# Designing a minibinder against a Halolamina Mrr domain protein

The target was the restriction endonuclease type IV Mrr domain-containing protein from Halolamina, possibly just one domain of it.

Target sequence: MKTNINGRFAHLDPDEFTRLVAQTWRAYGWEVVDAAPAECPDGIGDVTAPIDDGSALLVRSARPRVVLTVPGESQLSAATLLAVLSEVETPSDLLVAAAAGYETGALSVADAYGVELVEPSAIQRLRESTTAGKRPEA

Starting binder sequence: SRELREIIEQLRDIRARMKDELKREVVQAGIDLAEDALAHGSPRNERRIKMLRSFLERAEAEVAAQ

Every structure and outcome here was computed, not measured in an experiment.

## Helices 2 and 3 of the binder

The first candidate, L22M+R44E+S54A+R58H, ranked far lower than the starting design, its parent. In the parent, binder L22 lay against target T104, S54 grazed Y113, R58 rested on that ring, and R44 formed a salt bridge with E87. The candidate could not be placed reliably on the target. Putting an acid opposite E87 may have hurt, but the four effects could not be separated.

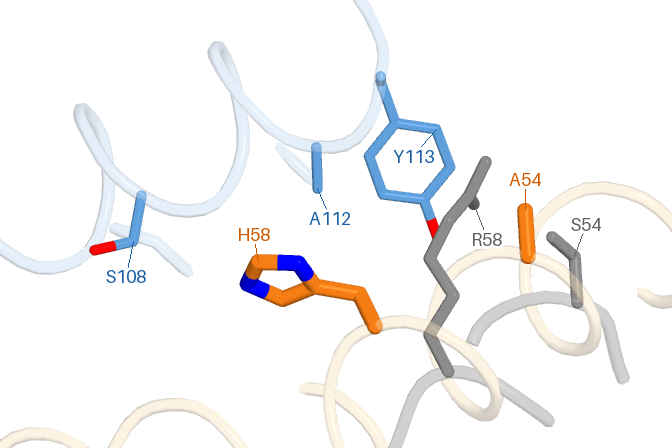
R58H and S54A near target S108, A112 and Y113, with old side chains in gray, new ones in orange and target residues in blue. In every panel, a dashed line is a polar contact in that particular model; the text counts only contacts that most of the models share.

With G30A+R48Y+M51K, predicted affinity decreased sharply. Binder G30 and R48 had only brushed target L82 and S86, respectively, while M51 had packed against both. No dependable binding mode emerged, possibly because lysine brought a charge to a partly hydrophobic patch.

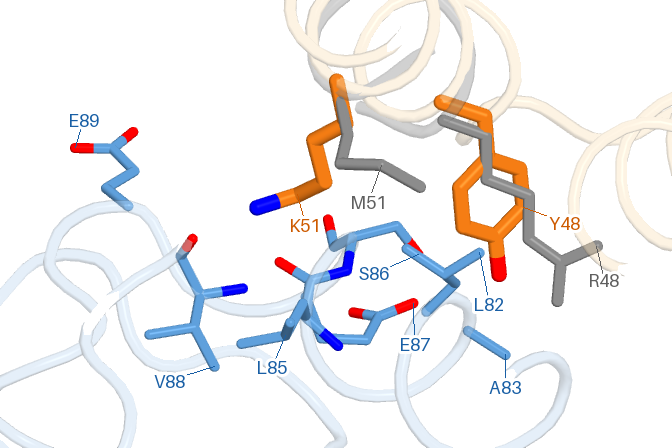
M51K and R48Y, overlaid on the parent's pose, near target L82, L85, S86 and E87.

L22R+A29L+G30I+R58N was predicted to be strongly deleterious. It altered the binder's contacts with target T104 and Y113, and enlarged two small helix 2 residues facing A78, A79 and L82. The pose became uncertain, with crowding one plausible cause.

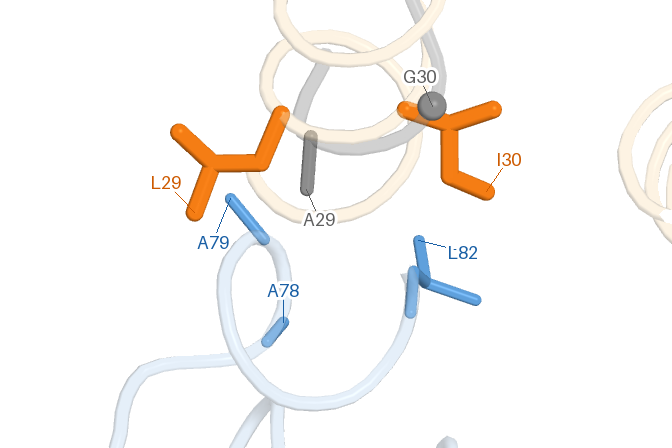
A29L and G30I, overlaid on the parent's pose, near target A78, A79 and L82.

## Binder position 58 and target Y113

R58Y alone ranked lower. Arginine had lain against target Y113, and although tyrosine can also pack on a ring, the resulting complex was too uncertain to interpret.

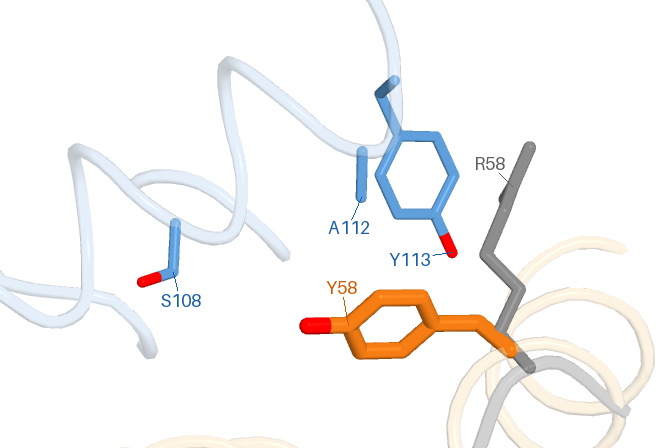
R58Y beside target S108, A112 and Y113.

Predicted affinity also decreased with R58Q, again without a trustworthy pose. Since neither an aromatic ring nor a shorter amide matched arginine, its reach and flat, charged tip probably suited target Y113.

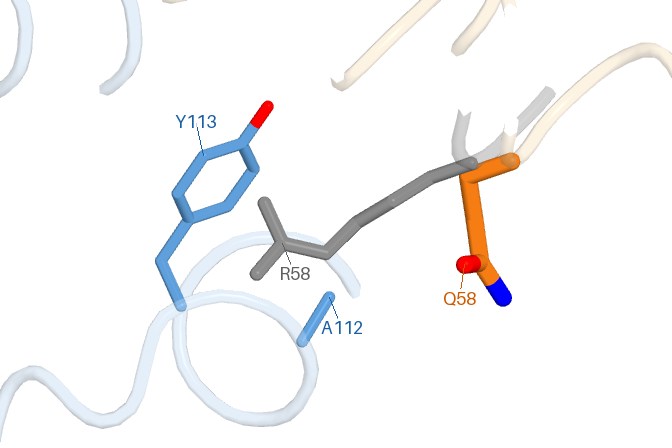
R58Q beside target A112 and Y113.

## Around target L82

A29G was predicted to be beneficial and became the parent. Alanine in binder helix 2 had packed against target A78 and A79, whereas glycine only skimmed them and L82. Binder M51 shifted from target L82 to L85, and R44 gained contact with target A49. Glycine usually destabilizes a helix, but losing the methyl group may have let the two surfaces settle together better.

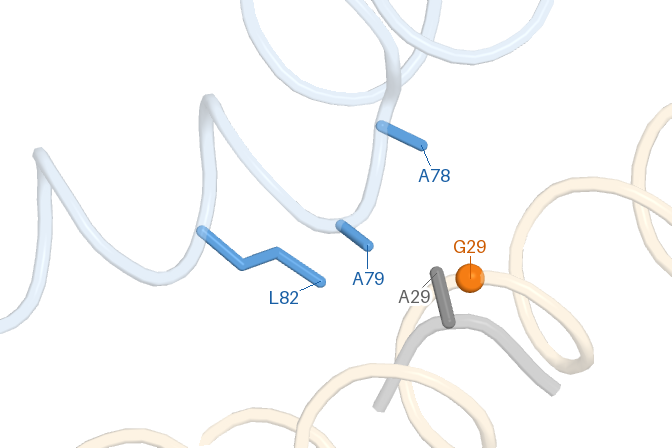
A29G opposite target A78, A79 and L82.

The next candidate, E25R+G30Y+M51L+F55I, ranked far below this parent. Binder E25 had been near target G105, G30 and F55 had faced L82, and M51 had spanned L85, S86 and Y113. No reliable pose remained, so hydrophobic replacements at 51 and 55 were not enough in this combination.

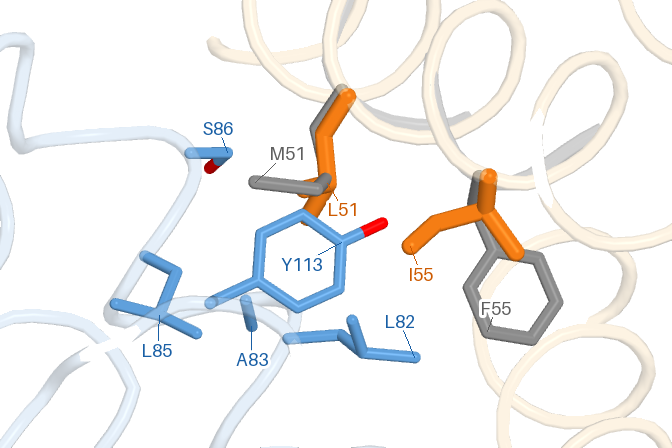
M51L and F55I, overlaid on the parent's pose, near target L82, L85, S86 and Y113.

On its own, G30I greatly decreased predicted affinity. Glycine had made only glancing contact with target L82, and with isoleucine the binder had no clear placement. A light contact need not mean spare room: there may be little space for a side chain here, which would also fit the earlier candidates carrying alanine, isoleucine or tyrosine.

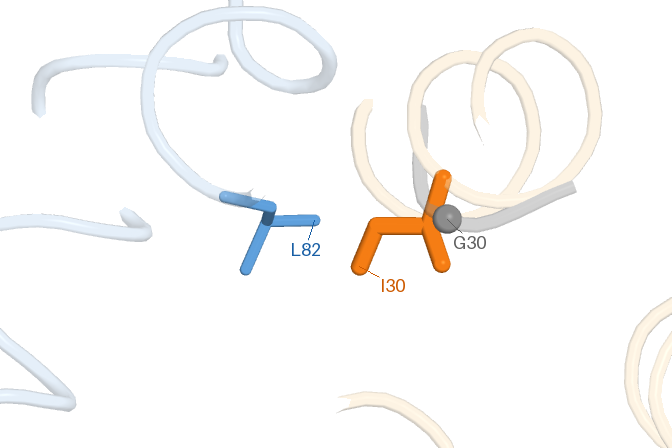
G30I, overlaid on the parent's pose, beside target L82.

L33I+R48Q+M51N+F55A was predicted to be highly deleterious. Binder L33 and F55 had covered target L82, M51 had covered L85, S86 and Y113, and R48 had sat at the margin. The pose was unresolved, perhaps because asparagine and alanine removed too much hydrophobic surface.

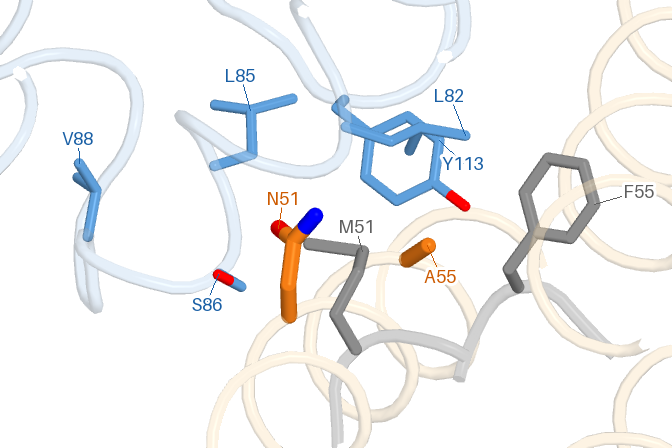
M51N and F55A near target L82, L85, S86 and Y113.

## The target helix from G105 to Y113

Predicted affinity increased greatly with S54D, which was carried forward. Serine in binder helix 3 had scarcely reached target Y113, but aspartate hydrogen-bonded to it, as suits a carboxylate facing a tyrosine hydroxyl. Binder R48 also gained packing against target A83, a hydrogen bond to S86 and a salt bridge with E87, so the benefit may have extended along the helix.

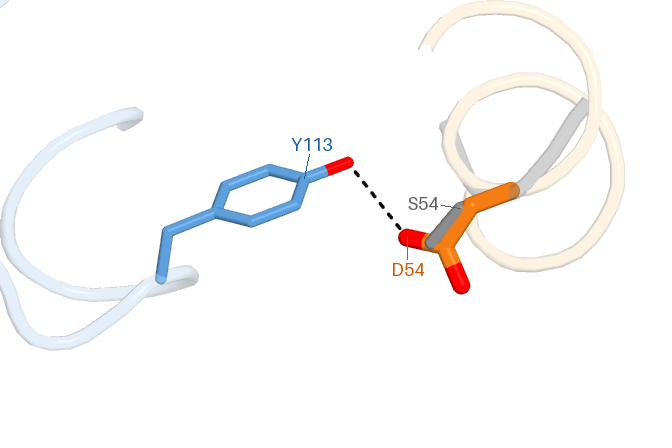
S54D beside target Y113.

V26I ranked far lower than the new parent. Binder V26 had rested against target G105, where the absence of a side chain lets a partner approach the backbone. Isoleucine gave no credible pose, suggesting that even one extra carbon disturbed this close fit.

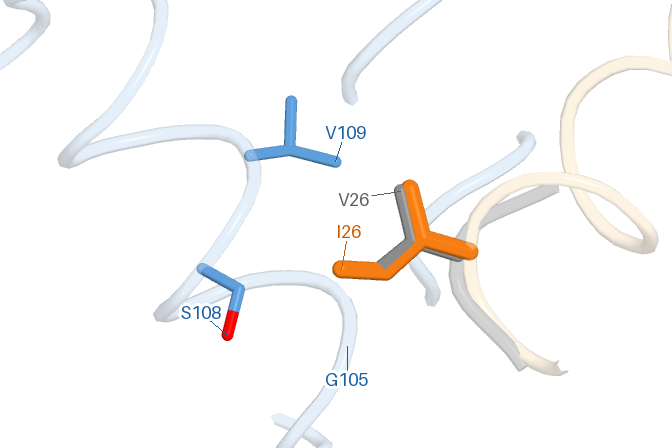
V26I near target G105, S108 and V109.

## The target surface from L82 to E89

V27T+L33F+M51F ranked higher and became the parent. Binder position 27 had no persistent target contact before or after. F33 kept leucine's contacts with target L82 and A83 and added S86, while F51 added L82 to methionine's L85, S86 and Y113. Binder E25 gained a hydrogen bond to the target's G105 backbone and V26 reached V109, although R47 lost its salt bridge and R48 its contacts with A83 and S86. The rings plausibly covered the surface better, but neither was tested alone.

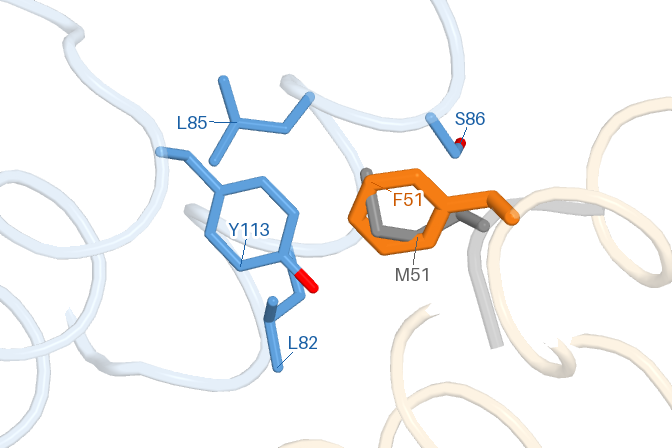
M51F against target L82, L85, S86 and Y113.

For L22Q+F33A+R47H+F51L, predicted affinity decreased steeply. Binder Q22 kept target T104 but lost S108, A33 made only faint contacts, and L51 no longer reached L82. The E25 hydrogen bond and the V26 contact with V109 also disappeared. Binder H47 hydrogen-bonded to the target backbone at L85 and V88, and R44 paired with E89, but these gains apparently could not offset the thinner packing.

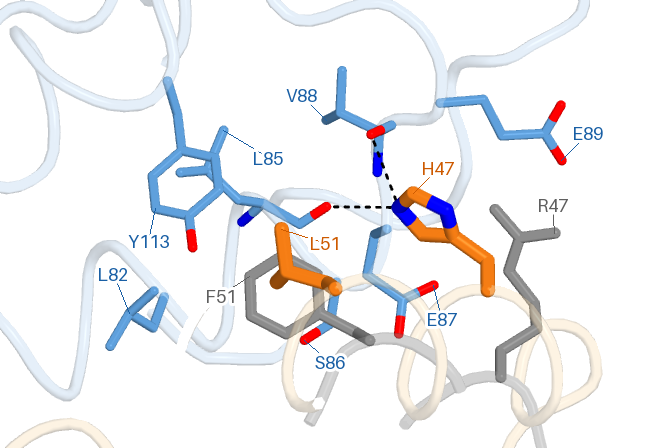
R47H and F51L near target L82, L85, S86, V88, E89 and Y113.

E25R+G30R+F33S+R47F was predicted to be severely deleterious, and its pose was indeterminate. It replaced the binder glutamate bonded to target G105, the glycine and ring facing L82, and an arginine skirting S86 to E89. Removing the acid near target E103 might have relieved repulsion, but any such gain was hidden.

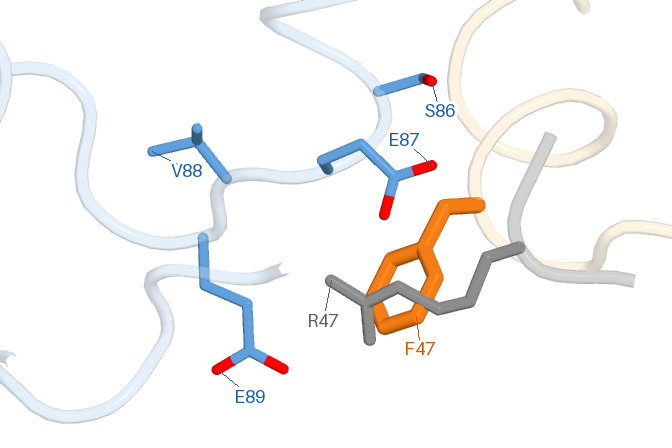
R47F, overlaid on the parent's pose, near target S86, E87, V88 and E89.

## Helix 1, the loops and the interface rim

E9R+R15K+K19R was predicted to be neutral and was not kept. These residues, in binder helix 1 and the following loop, made no lasting target contact in either design, which probably explains why even a charge reversal was tolerated.

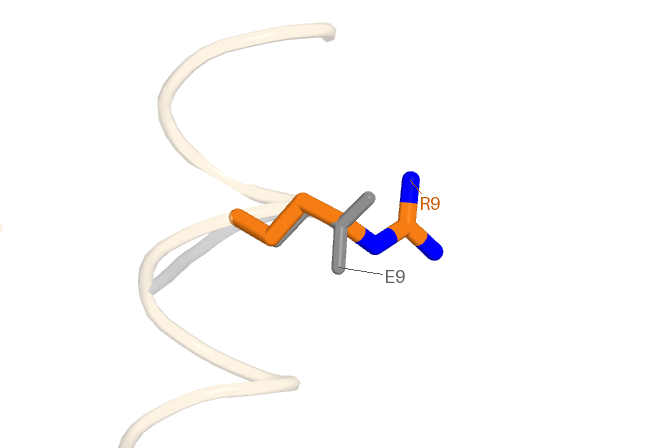
E9R, with no target residue close enough to be drawn.

Predicted affinity increased with L22I+P43S+K50R+A59Q, giving a new parent. Binder L22 had contacted target T104 and S108, while I22 retained only T104. Position 43, in a loop, and positions 50 and 59, in helix 3, had no consistent target contact before or after. The contacts did not explain the gain.

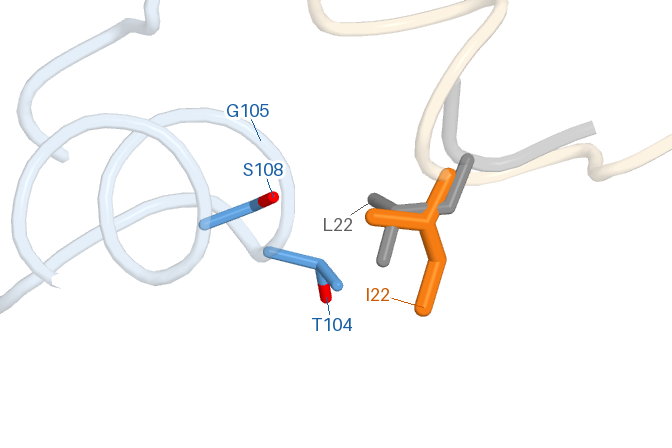
L22I near target T104, G105 and S108.

## Binder position 51

F51K ranked far lower than its parent. Lysine still lay against target L85, S86 and Y113 but lost L82. The hydrogen bond from binder D54 to Y113, absent in the parent, reappeared without rescuing the candidate. A thin, charged chain was probably a poor substitute for a ring on this largely nonpolar patch.

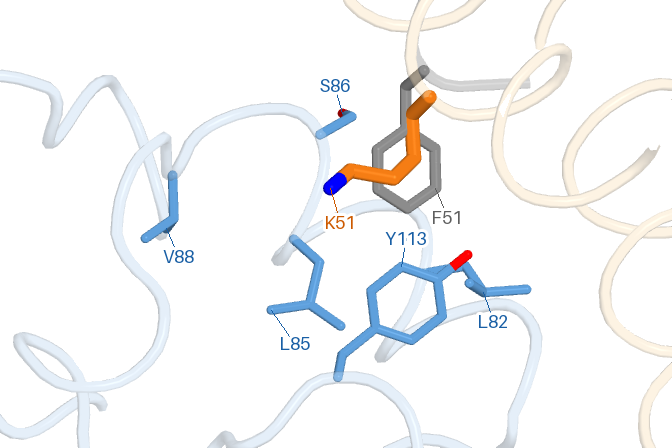
F51K near target L82, L85, S86 and Y113.

## What the target wants

The best design carried L22I+V27T+A29G+L33F+P43S+K50R+M51F+S54D+A59Q. It ranked far higher than the start, and its interface was predicted with confidence.

Final binder sequence: SRELREIIEQLRDIRARMKDEIKREVTQGGIDFAEDALAHGSSRNERRIRFLRDFLERQEAEVAAQ

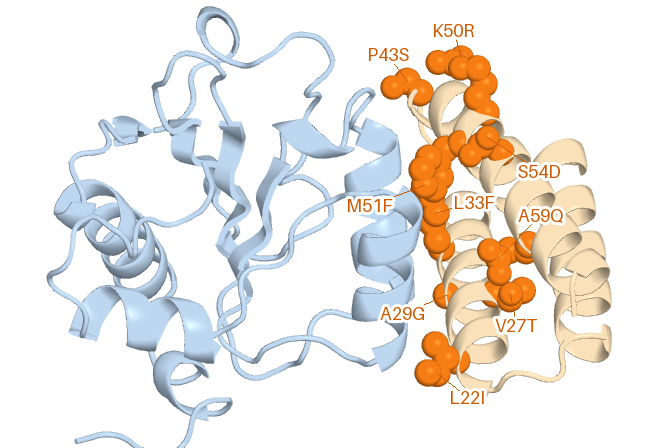
The final complex, with the target in pale blue, the binder in pale orange and side chains that differ from the start as orange spheres.

The predictions favor a hydrophobic center, with binder F33, F51 and F55 around target L82 and F51 extending to L85, S86 and Y113. Along helix 2 they favor a close fit: glycine at 29 and 30, and valine at 26 against target G105 and V109. Binder I22 against T104 and E25 bonded to the G105 backbone completed that side.

At the edges, the modelled interface paired binder R44 and R47 with target E87, while R58 lay against Y113 and hydrogen-bonded to the A112 backbone. Aspartate was strongly favored over serine at 54, although its hydrogen bond did not persist in the final model.

The clearest things to avoid, by these predictions, are added bulk at binder positions 26 and 30, lysine at 51, and tyrosine or glutamine at 58. Shrinking the central hydrophobic residues also looks unfavorable, though that evidence came from combined replacements.